User: What surface does this nanobody cover on the tRNA-binding protein YgjH?

Target: METVAYADFARLEMRVGKIVEVKRHENADKLYIVQVDVGQKTLQTVTSLVPYYSEEELMGKTVVVLCNLQKAKMRGETSECMLLCAETDDGSESVLLTPERMMPAGVRVV

Starting nanobody: DVQLQESGGGLVQAGGSLRLSCAASGSVSDLLSMGWWRQAPGKEREFVARIFGTGSIYLADSVKGRFTISIDSAENTLALQMNRLKPEDTAVYYCFAKNIIYYWGQGTQVTVSS

Predicted structure:
Amino acid sequence: METVAYADFARLEMRVGKIVEVKRHENADKLYIVQVDVGQKTLQTVTSLVPYYSEEELMGKTVVVLCNLQKAKMRGETSECMLLCAETDDGSESVLLTPERMMPAGVRVV
Amino acid sequence: DVQLQESGGGLVQAGGSLRLSCAASGSVSDLLSMGWWRQAPGKEREFVARIFGTGSIYLADSVKGRFTISIDSAENTLALQMNRLKPEDTAVYYCFAKNIIYYWGQGTQVTVSS
């Protein structure tokens, strides 16, 4: 198993987030465009969750967010962050990570 | 973004072999995995095989022992060697690549006649 230094982990800014808006991507049928409140600001992400979650299930959901990803365009839409999921090796299930107990948006994940 | 182009599909008799290829271009340096799914008419998409950047390989139970997945990192080309083909393997085969999101190719038809 390849190891990483703690300093590499420490560079990641992960926070608890709350999904505040969900839209289908007009040009990609398996993508959502999601707005996530991470405390002091709201970040946009493009994510492959259409096969796994409805918009209703996603709205208001508490999630774990990697906030400091370099921005990227994904099928023409800007993605600024990533929602963390546990996913089976065959991709048949992908499940959002959330704190086991209620935590407010913006709390740092350590 | 990643662009994927499949090739190698066709018509083959049961018991025969085909080799599918998938050429990847664009933002390919940070891919987590590449693989194949298939979809037969009127059915949901079915996982076939996946290879991770670490070299780990996963195959669906229905193809274990018959299919082999590999990657040519110099050409960013994924291959699926399909042996002892059965009529049940008839489907459109889609290459996929994953980084933050999934990317899909257009598909290549594989038809296995009895």

Expert: It covers strands and loops on the target, including a hydrophobic patch of Leu31, Val46 and Met74, the basic Arg75, and the acidic Glu87, Asp89 and Asp90. Numbering is sequential along each chain, not an antibody scheme. All structures and binding effects here are computed, not measured. Each mutant is compared with the template, the best design so far.

User: What do Ile100Gly and Ile101Leu do in the binder's CDR3?

Expert: The predicted effect is negative. Both isoleucines lie against the target's Met74, and Ile101 also reaches Leu31, Val46 and Thr47. The mutant has no reliable modelled placement, perhaps because it removes one hydrophobic side chain and reshapes the other.

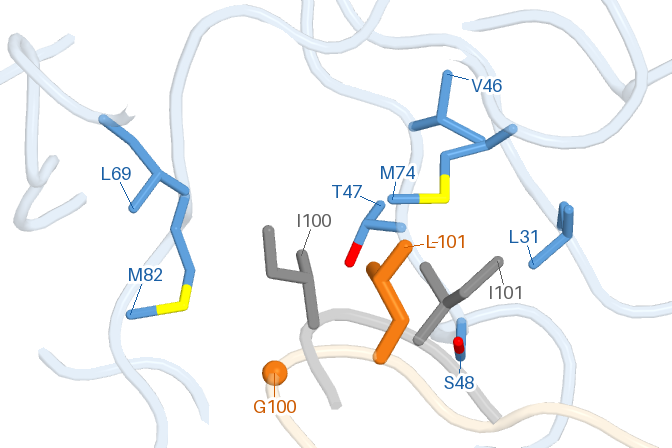
Ile100Gly and Ile101Leu near the target's Leu31, Val46 and Met74, with old side chains gray, new ones orange and target residues blue. These views use one predicted model apiece and draw its polar contacts as dashes; some don't hold up in repeat predictions, and the text doesn't count them.

User: And Arg50Tyr with Tyr58His, in CDR2?

Expert: This is expected to be a weaker binder. Arg50 forms a salt bridge with the target's Glu87 and hydrogen-bonds to the Asp89 backbone, while Tyr58 rests on Asp89. The mutant cannot be placed confidently; losing a positive charge beside acidic residues may contribute.

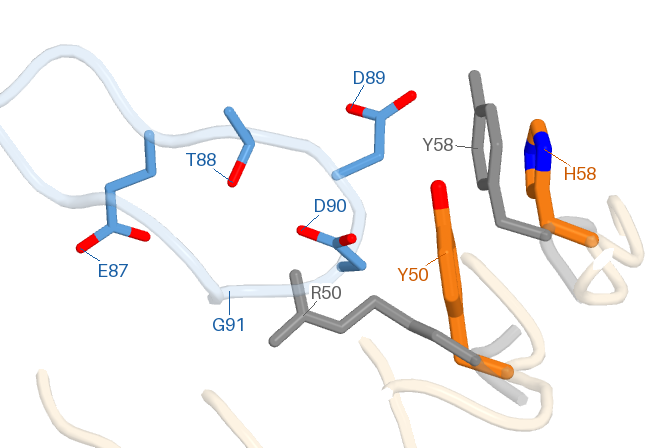
Arg50Tyr and Tyr58His near the target's Glu87, Asp89 and Asp90.

User: What about Phe52Arg in CDR2 with Tyr103Asp in CDR3?

Expert: The pair is predicted to be deleterious. Phe52 only grazes the target's Asp89, as Tyr103 does Met74 and Arg75. The new charges look complementary, yet no dependable complex emerges to explain the loss.

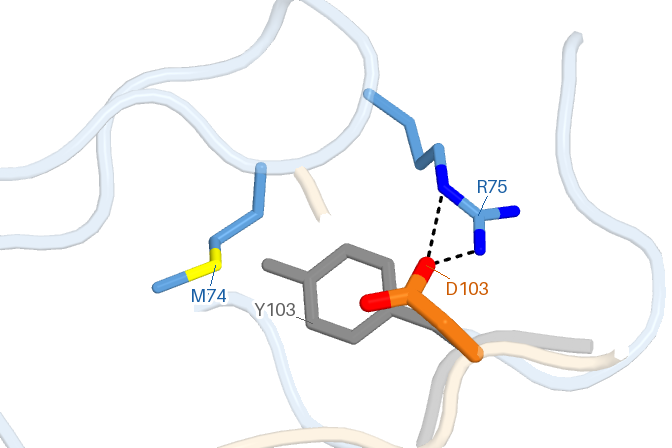
Tyr103Asp beside the target's Met74 and Arg75.

User: How do Arg50Lys, Ile100Phe and Tyr103Leu fare?

Expert: They are predicted to be about neutral. Lys50 keeps the backbone hydrogen bond to the target's Asp89 but loses the Glu87 salt bridge. Phe100 extends beyond Met74 to Leu69, Ser79 and Met82, Leu103 settles against Met74 and Arg75, and the binder's Asp1 gains a salt bridge with Arg75. Gains and losses may cancel.

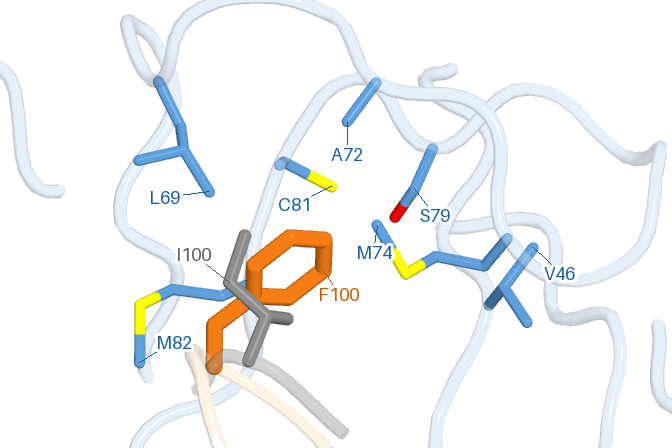
Ile100Phe among the target's Leu69, Met74, Ser79 and Met82.

User: And Tyr58Phe with Tyr103Leu?

Expert: This mutant is expected to be a stronger binder, and becomes the template. Phe58 covers the target's Asp90 as well as Asp89, Leu103 just brushes Arg75, and the binder's Ile100 now reaches Leu69. Broader packing may help, though neither mutation is isolated.

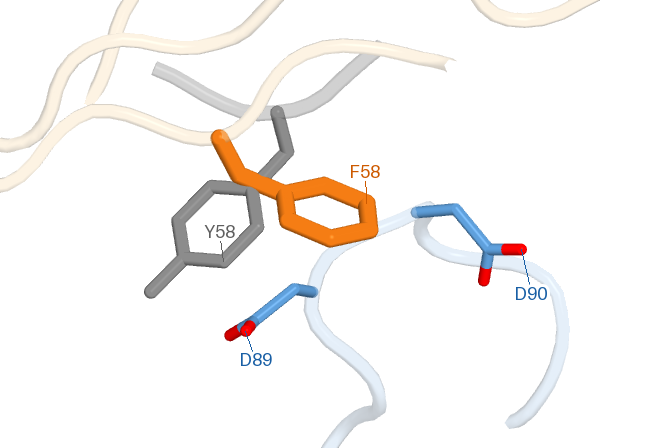
Tyr58Phe beside the target's Asp89 and Asp90.

User: What does Ile57Thr do in CDR2?

Expert: The prediction is essentially unchanged, so the template stays. Neither side chain makes lasting contact with the target.

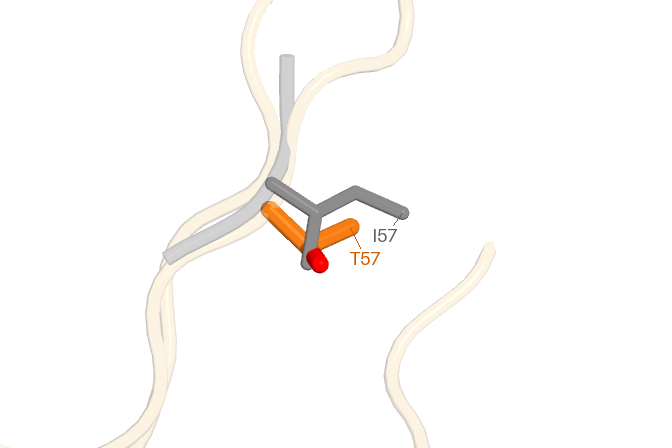
Ile57Thr, with no target residue close enough to draw.

User: What about Phe52Tyr, together with Asn99Asp and Leu103Tyr in CDR3?

Expert: The predicted effect is strongly positive, and all three carry forward. Where Phe52 skims the target's Asp89, Tyr52 presses against it and adds a hydrogen bond, as suits a hydroxyl near a carboxylate. Asp99, like asparagine, hardly meets Met74. The restored Tyr103 lies against Arg75, which also gains a salt bridge from the binder's Asp1 and a hydrogen bond from its Val2 backbone.

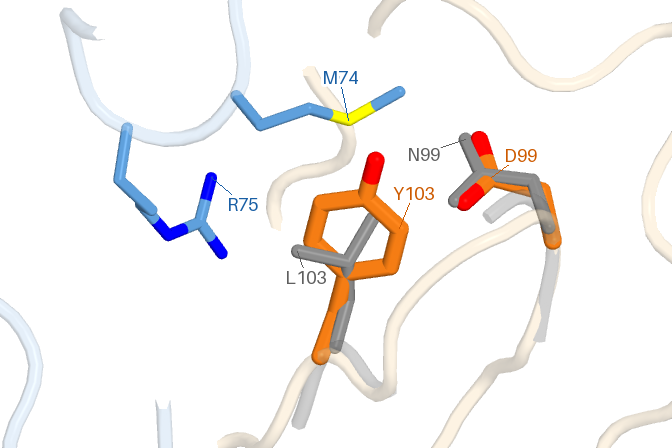
Leu103Tyr and Asn99Asp near the target's Met74 and Arg75.

User: Suppose the rings trade places, with Tyr52Phe and Phe58Tyr?

Expert: A much weaker binder is expected. Phe52 loses the hydrogen bond and most of its contact with the target's Asp89. Tyr58 bonds to Asp89 instead, apparently without compensating, and the binder's Ile101 loses touch with Val46.

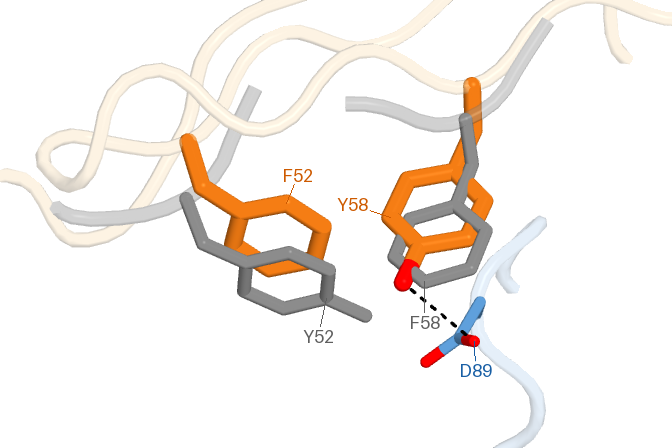
Tyr52Phe and Phe58Tyr around the target's Asp89.

User: And Ser29Leu, in CDR1?

Expert: It is predicted to be beneficial and joins the template. The contacts do not explain why: neither residue steadily touches the target, and the binder's Val2 loses its hydrogen bond to the target's Arg75.

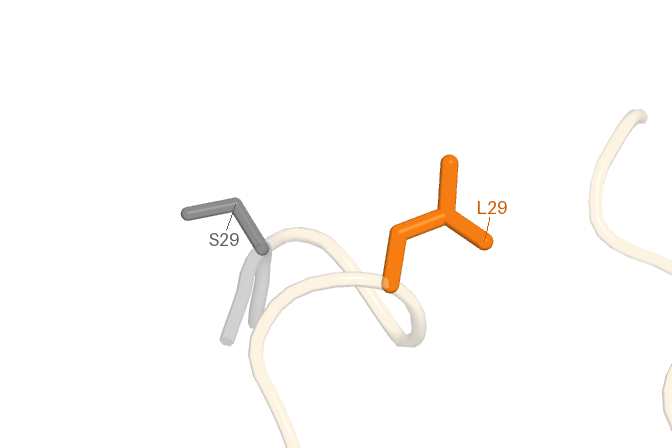
Ser29Leu, with the old binder laid onto the new pose and no target residue close enough to draw.

User: How does Phe58Leu do?

Expert: Its predicted effect is strongly negative. Leucine still touches the target's Asp89 and Asp90, and the Val2 bond returns, but the binder's framework Phe47 loses contact with Asp89. A flat ring may support this patch better, though the contacts hardly account for so large a drop.

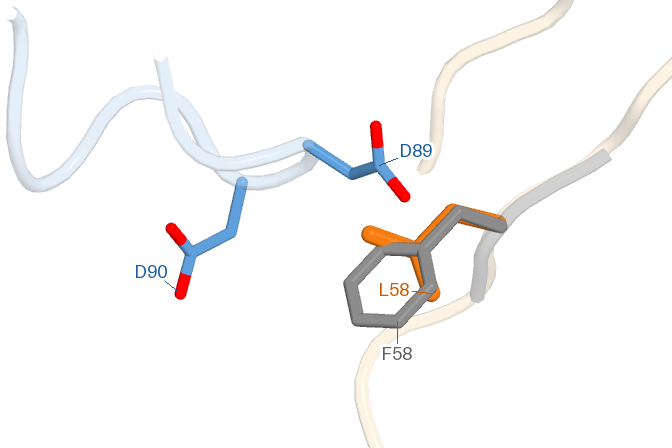
Phe58Leu beside the target's Asp89 and Asp90.

User: And Phe58Lys?

Expert: This is expected to be a weaker binder. Lysine keeps contact with the target's Asp89, gives up Asp90 and forms no salt bridge with either. Its charge does not seem to substitute for the ring.

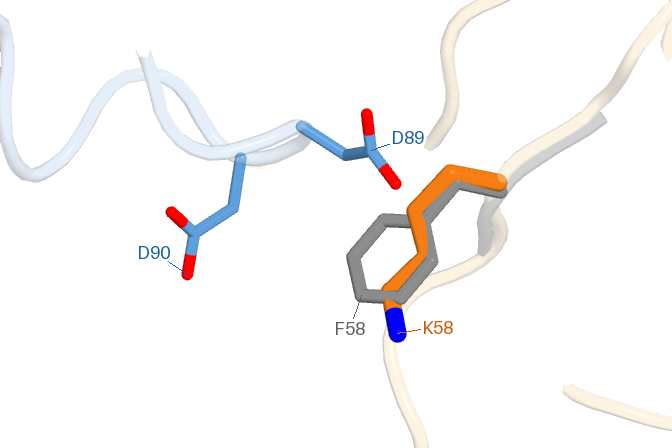
Phe58Lys near the target's Asp89 and Asp90.

User: What happens with Tyr52Ser?

Expert: It is predicted to be highly deleterious. The mutant's position on the target is uncertain. Serine has a hydroxyl but is probably too short to reproduce tyrosine's bond and packing with the target's Asp89.

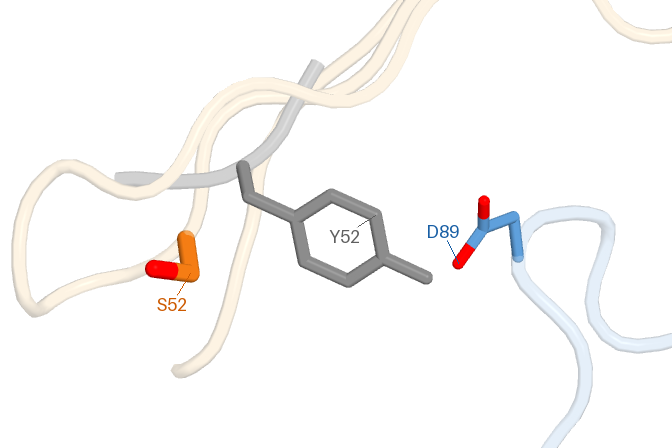
Tyr52Ser near the target's Asp89.

User: And Tyr52Phe alone?

Expert: The predicted effect is strongly negative. Without the hydroxyl, the hydrogen bond to the target's Asp89 disappears, the ring scarcely reaches it, and the binder's Phe47 loses that contact too. This isolates the hydroxyl, suggesting it contributes much to the earlier gain with Phe52Tyr.

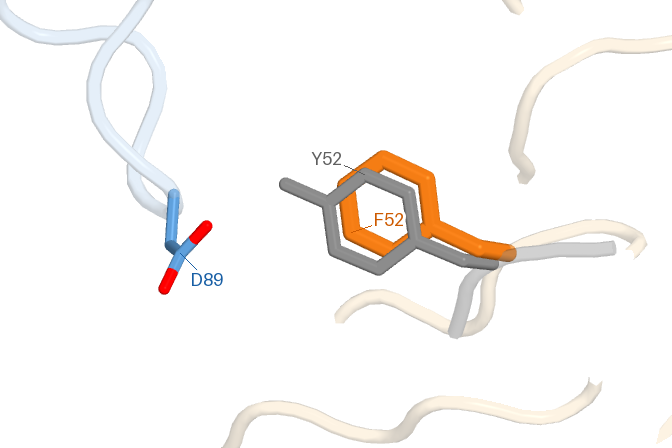
Tyr52Phe beside the target's Asp89.

User: What about Arg50Tyr with the CDR3 mutations Ile101Thr and Tyr102Val?

Expert: Expect a far weaker binder. In the template, Tyr102 lies against the target's Glu87 and hydrogen-bonds to it, while its backbone bonds to Ser48. These mutations remove both partners of Glu87 and make position 101 more polar. No credible arrangement is found, and the blame cannot be divided.

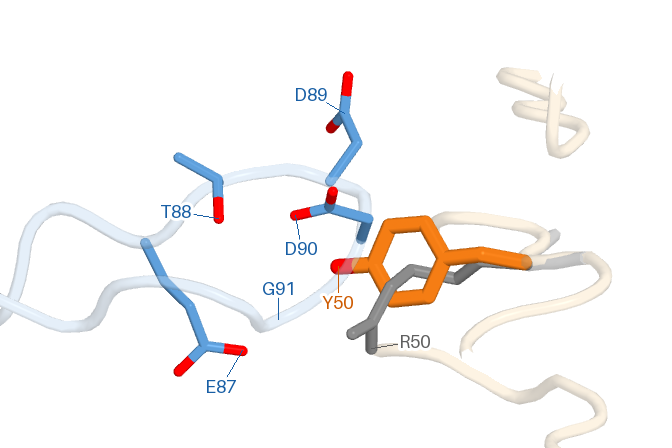
Arg50Tyr near the target's Glu87 and Asp89, with the mutant laid onto the earlier design's pose.

User: And Ile101Trp with Tyr102Met?

Expert: Together they are predicted to be severely deleterious. The complex is too uncertain to assign contacts. Tryptophan may crowd the target's Leu31 and Val46, and methionine lacks the hydroxyl that tyrosine offers Glu87.

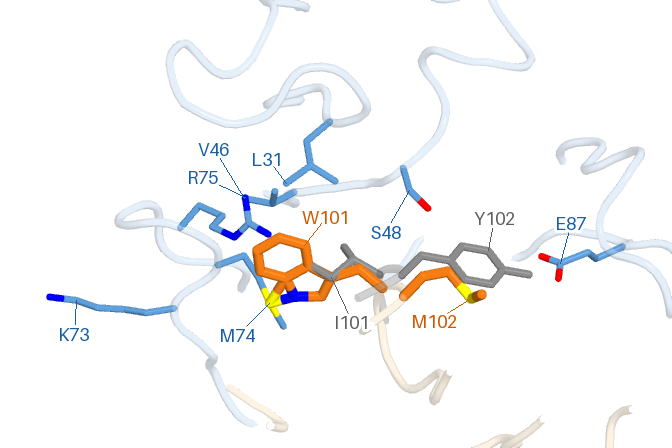
Ile101Trp and Tyr102Met near the target's Leu31, Val46, Met74 and Glu87.

User: How about Tyr52His with Tyr103Glu?

Expert: The predicted effect is large and negative. The tyrosines that meet the target's Asp89 and Arg75 are both gone, and no trustworthy placement remains. Glutamate could in principle pair with Arg75, but nothing here shows that.

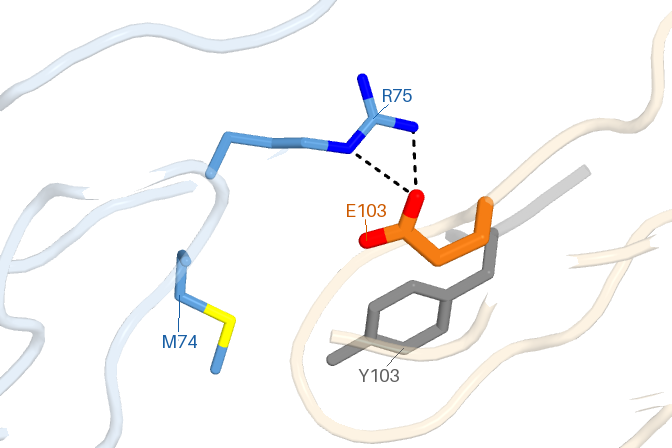
Tyr103Glu near the target's Met74 and Arg75.

User: What does Ile100Val do?

Expert: It is predicted to be roughly neutral, and isoleucine stays. The shorter valine keeps the target's Met74 but loses Leu69, suggesting that contact is dispensable.

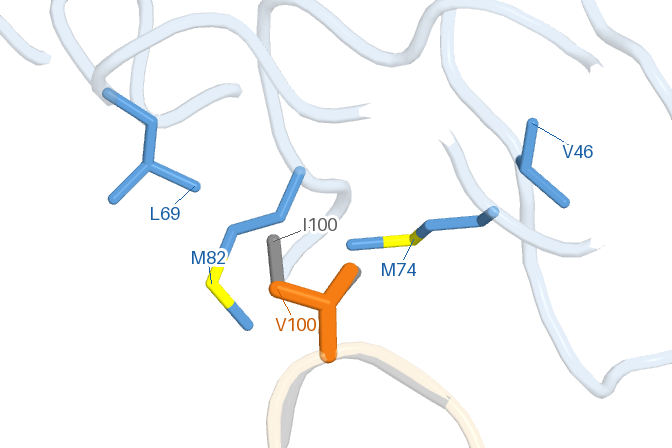
Ile100Val near the target's Leu69 and Met74.

User: And Tyr52His, Ile100Tyr and Tyr102Gln together?

Expert: This is expected to be a much weaker binder. His52 only grazes the target's Asp89. Gln102 keeps its backbone bond to Ser48 but abandons Glu87, bonding to the target's own Tyr52 instead. Tyr100 adds Met82 and a hydrogen bond to Ser79, and the binder's Lys98 pairs with Glu87, yet its Phe47, Phe58 and Ile101 each lose packing. The new contacts apparently cannot replace the old.

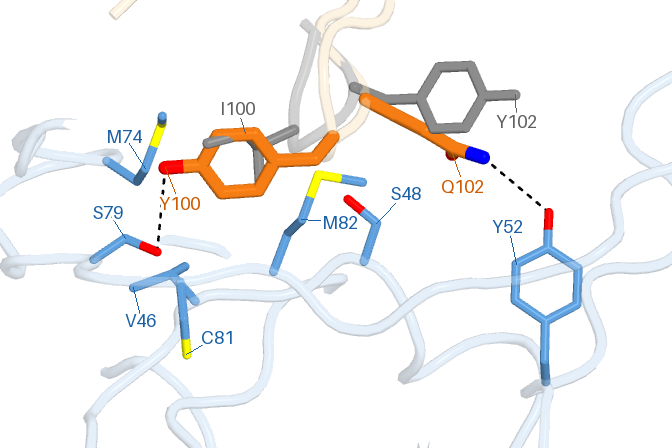
Ile100Tyr and Tyr102Gln near the target's Ser48, Tyr52, Met74 and Ser79.

User: What about Tyr52Trp?

Expert: The predicted effect is negative. Tryptophan still hydrogen-bonds to the target's Asp89 but no longer rests against it. Keeping the bond may explain why it loses less than phenylalanine or serine.

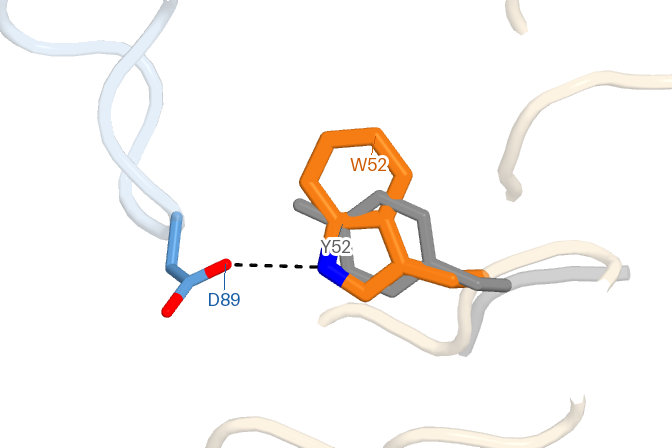
Tyr52Trp beside the target's Asp89.

User: Which design is best overall?

Expert: The template carrying Ser29Leu, Phe52Tyr, Tyr58Phe and Asn99Asp. It has a confidently modelled interface and is expected to be a much stronger binder than the start.

Final nanobody: DVQLQESGGGLVQAGGSLRLSCAASGSVLDLLSMGWWRQAPGKEREFVARIYGTGSIFLADSVKGRFTISIDSAENTLALQMNRLKPEDTAVYYCFAKDIIYYWGQGTQVTVSS

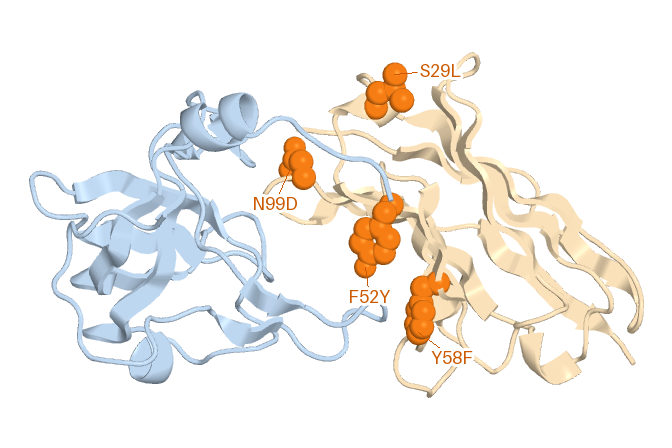
The final complex, target pale blue and binder pale orange, with side chains that differ from the start as orange spheres.

User: So what does this target want from a binder?

Expert: Against the target's acidic stretch, the predictions favor Tyr52 for both bonding and packing with Asp89, Phe58 and Phe47 over Asp89 and Asp90, and Arg50 and Tyr102 at Glu87. They favor Ile101 on the hydrophobic patch, an aliphatic residue at 100 against Met74, and Tyr103 and Asp1 at Arg75. Leu29 is favored for reasons the contacts leave open.

They argue against losing the hydroxyl or ring at binder position 52, and against leucine or lysine at 58. Replacing Ile101 or Tyr102, or making 103 acidic, also looks risky, though those mutations appear only in combinations. Extra contacts alone do not guarantee better predicted binding.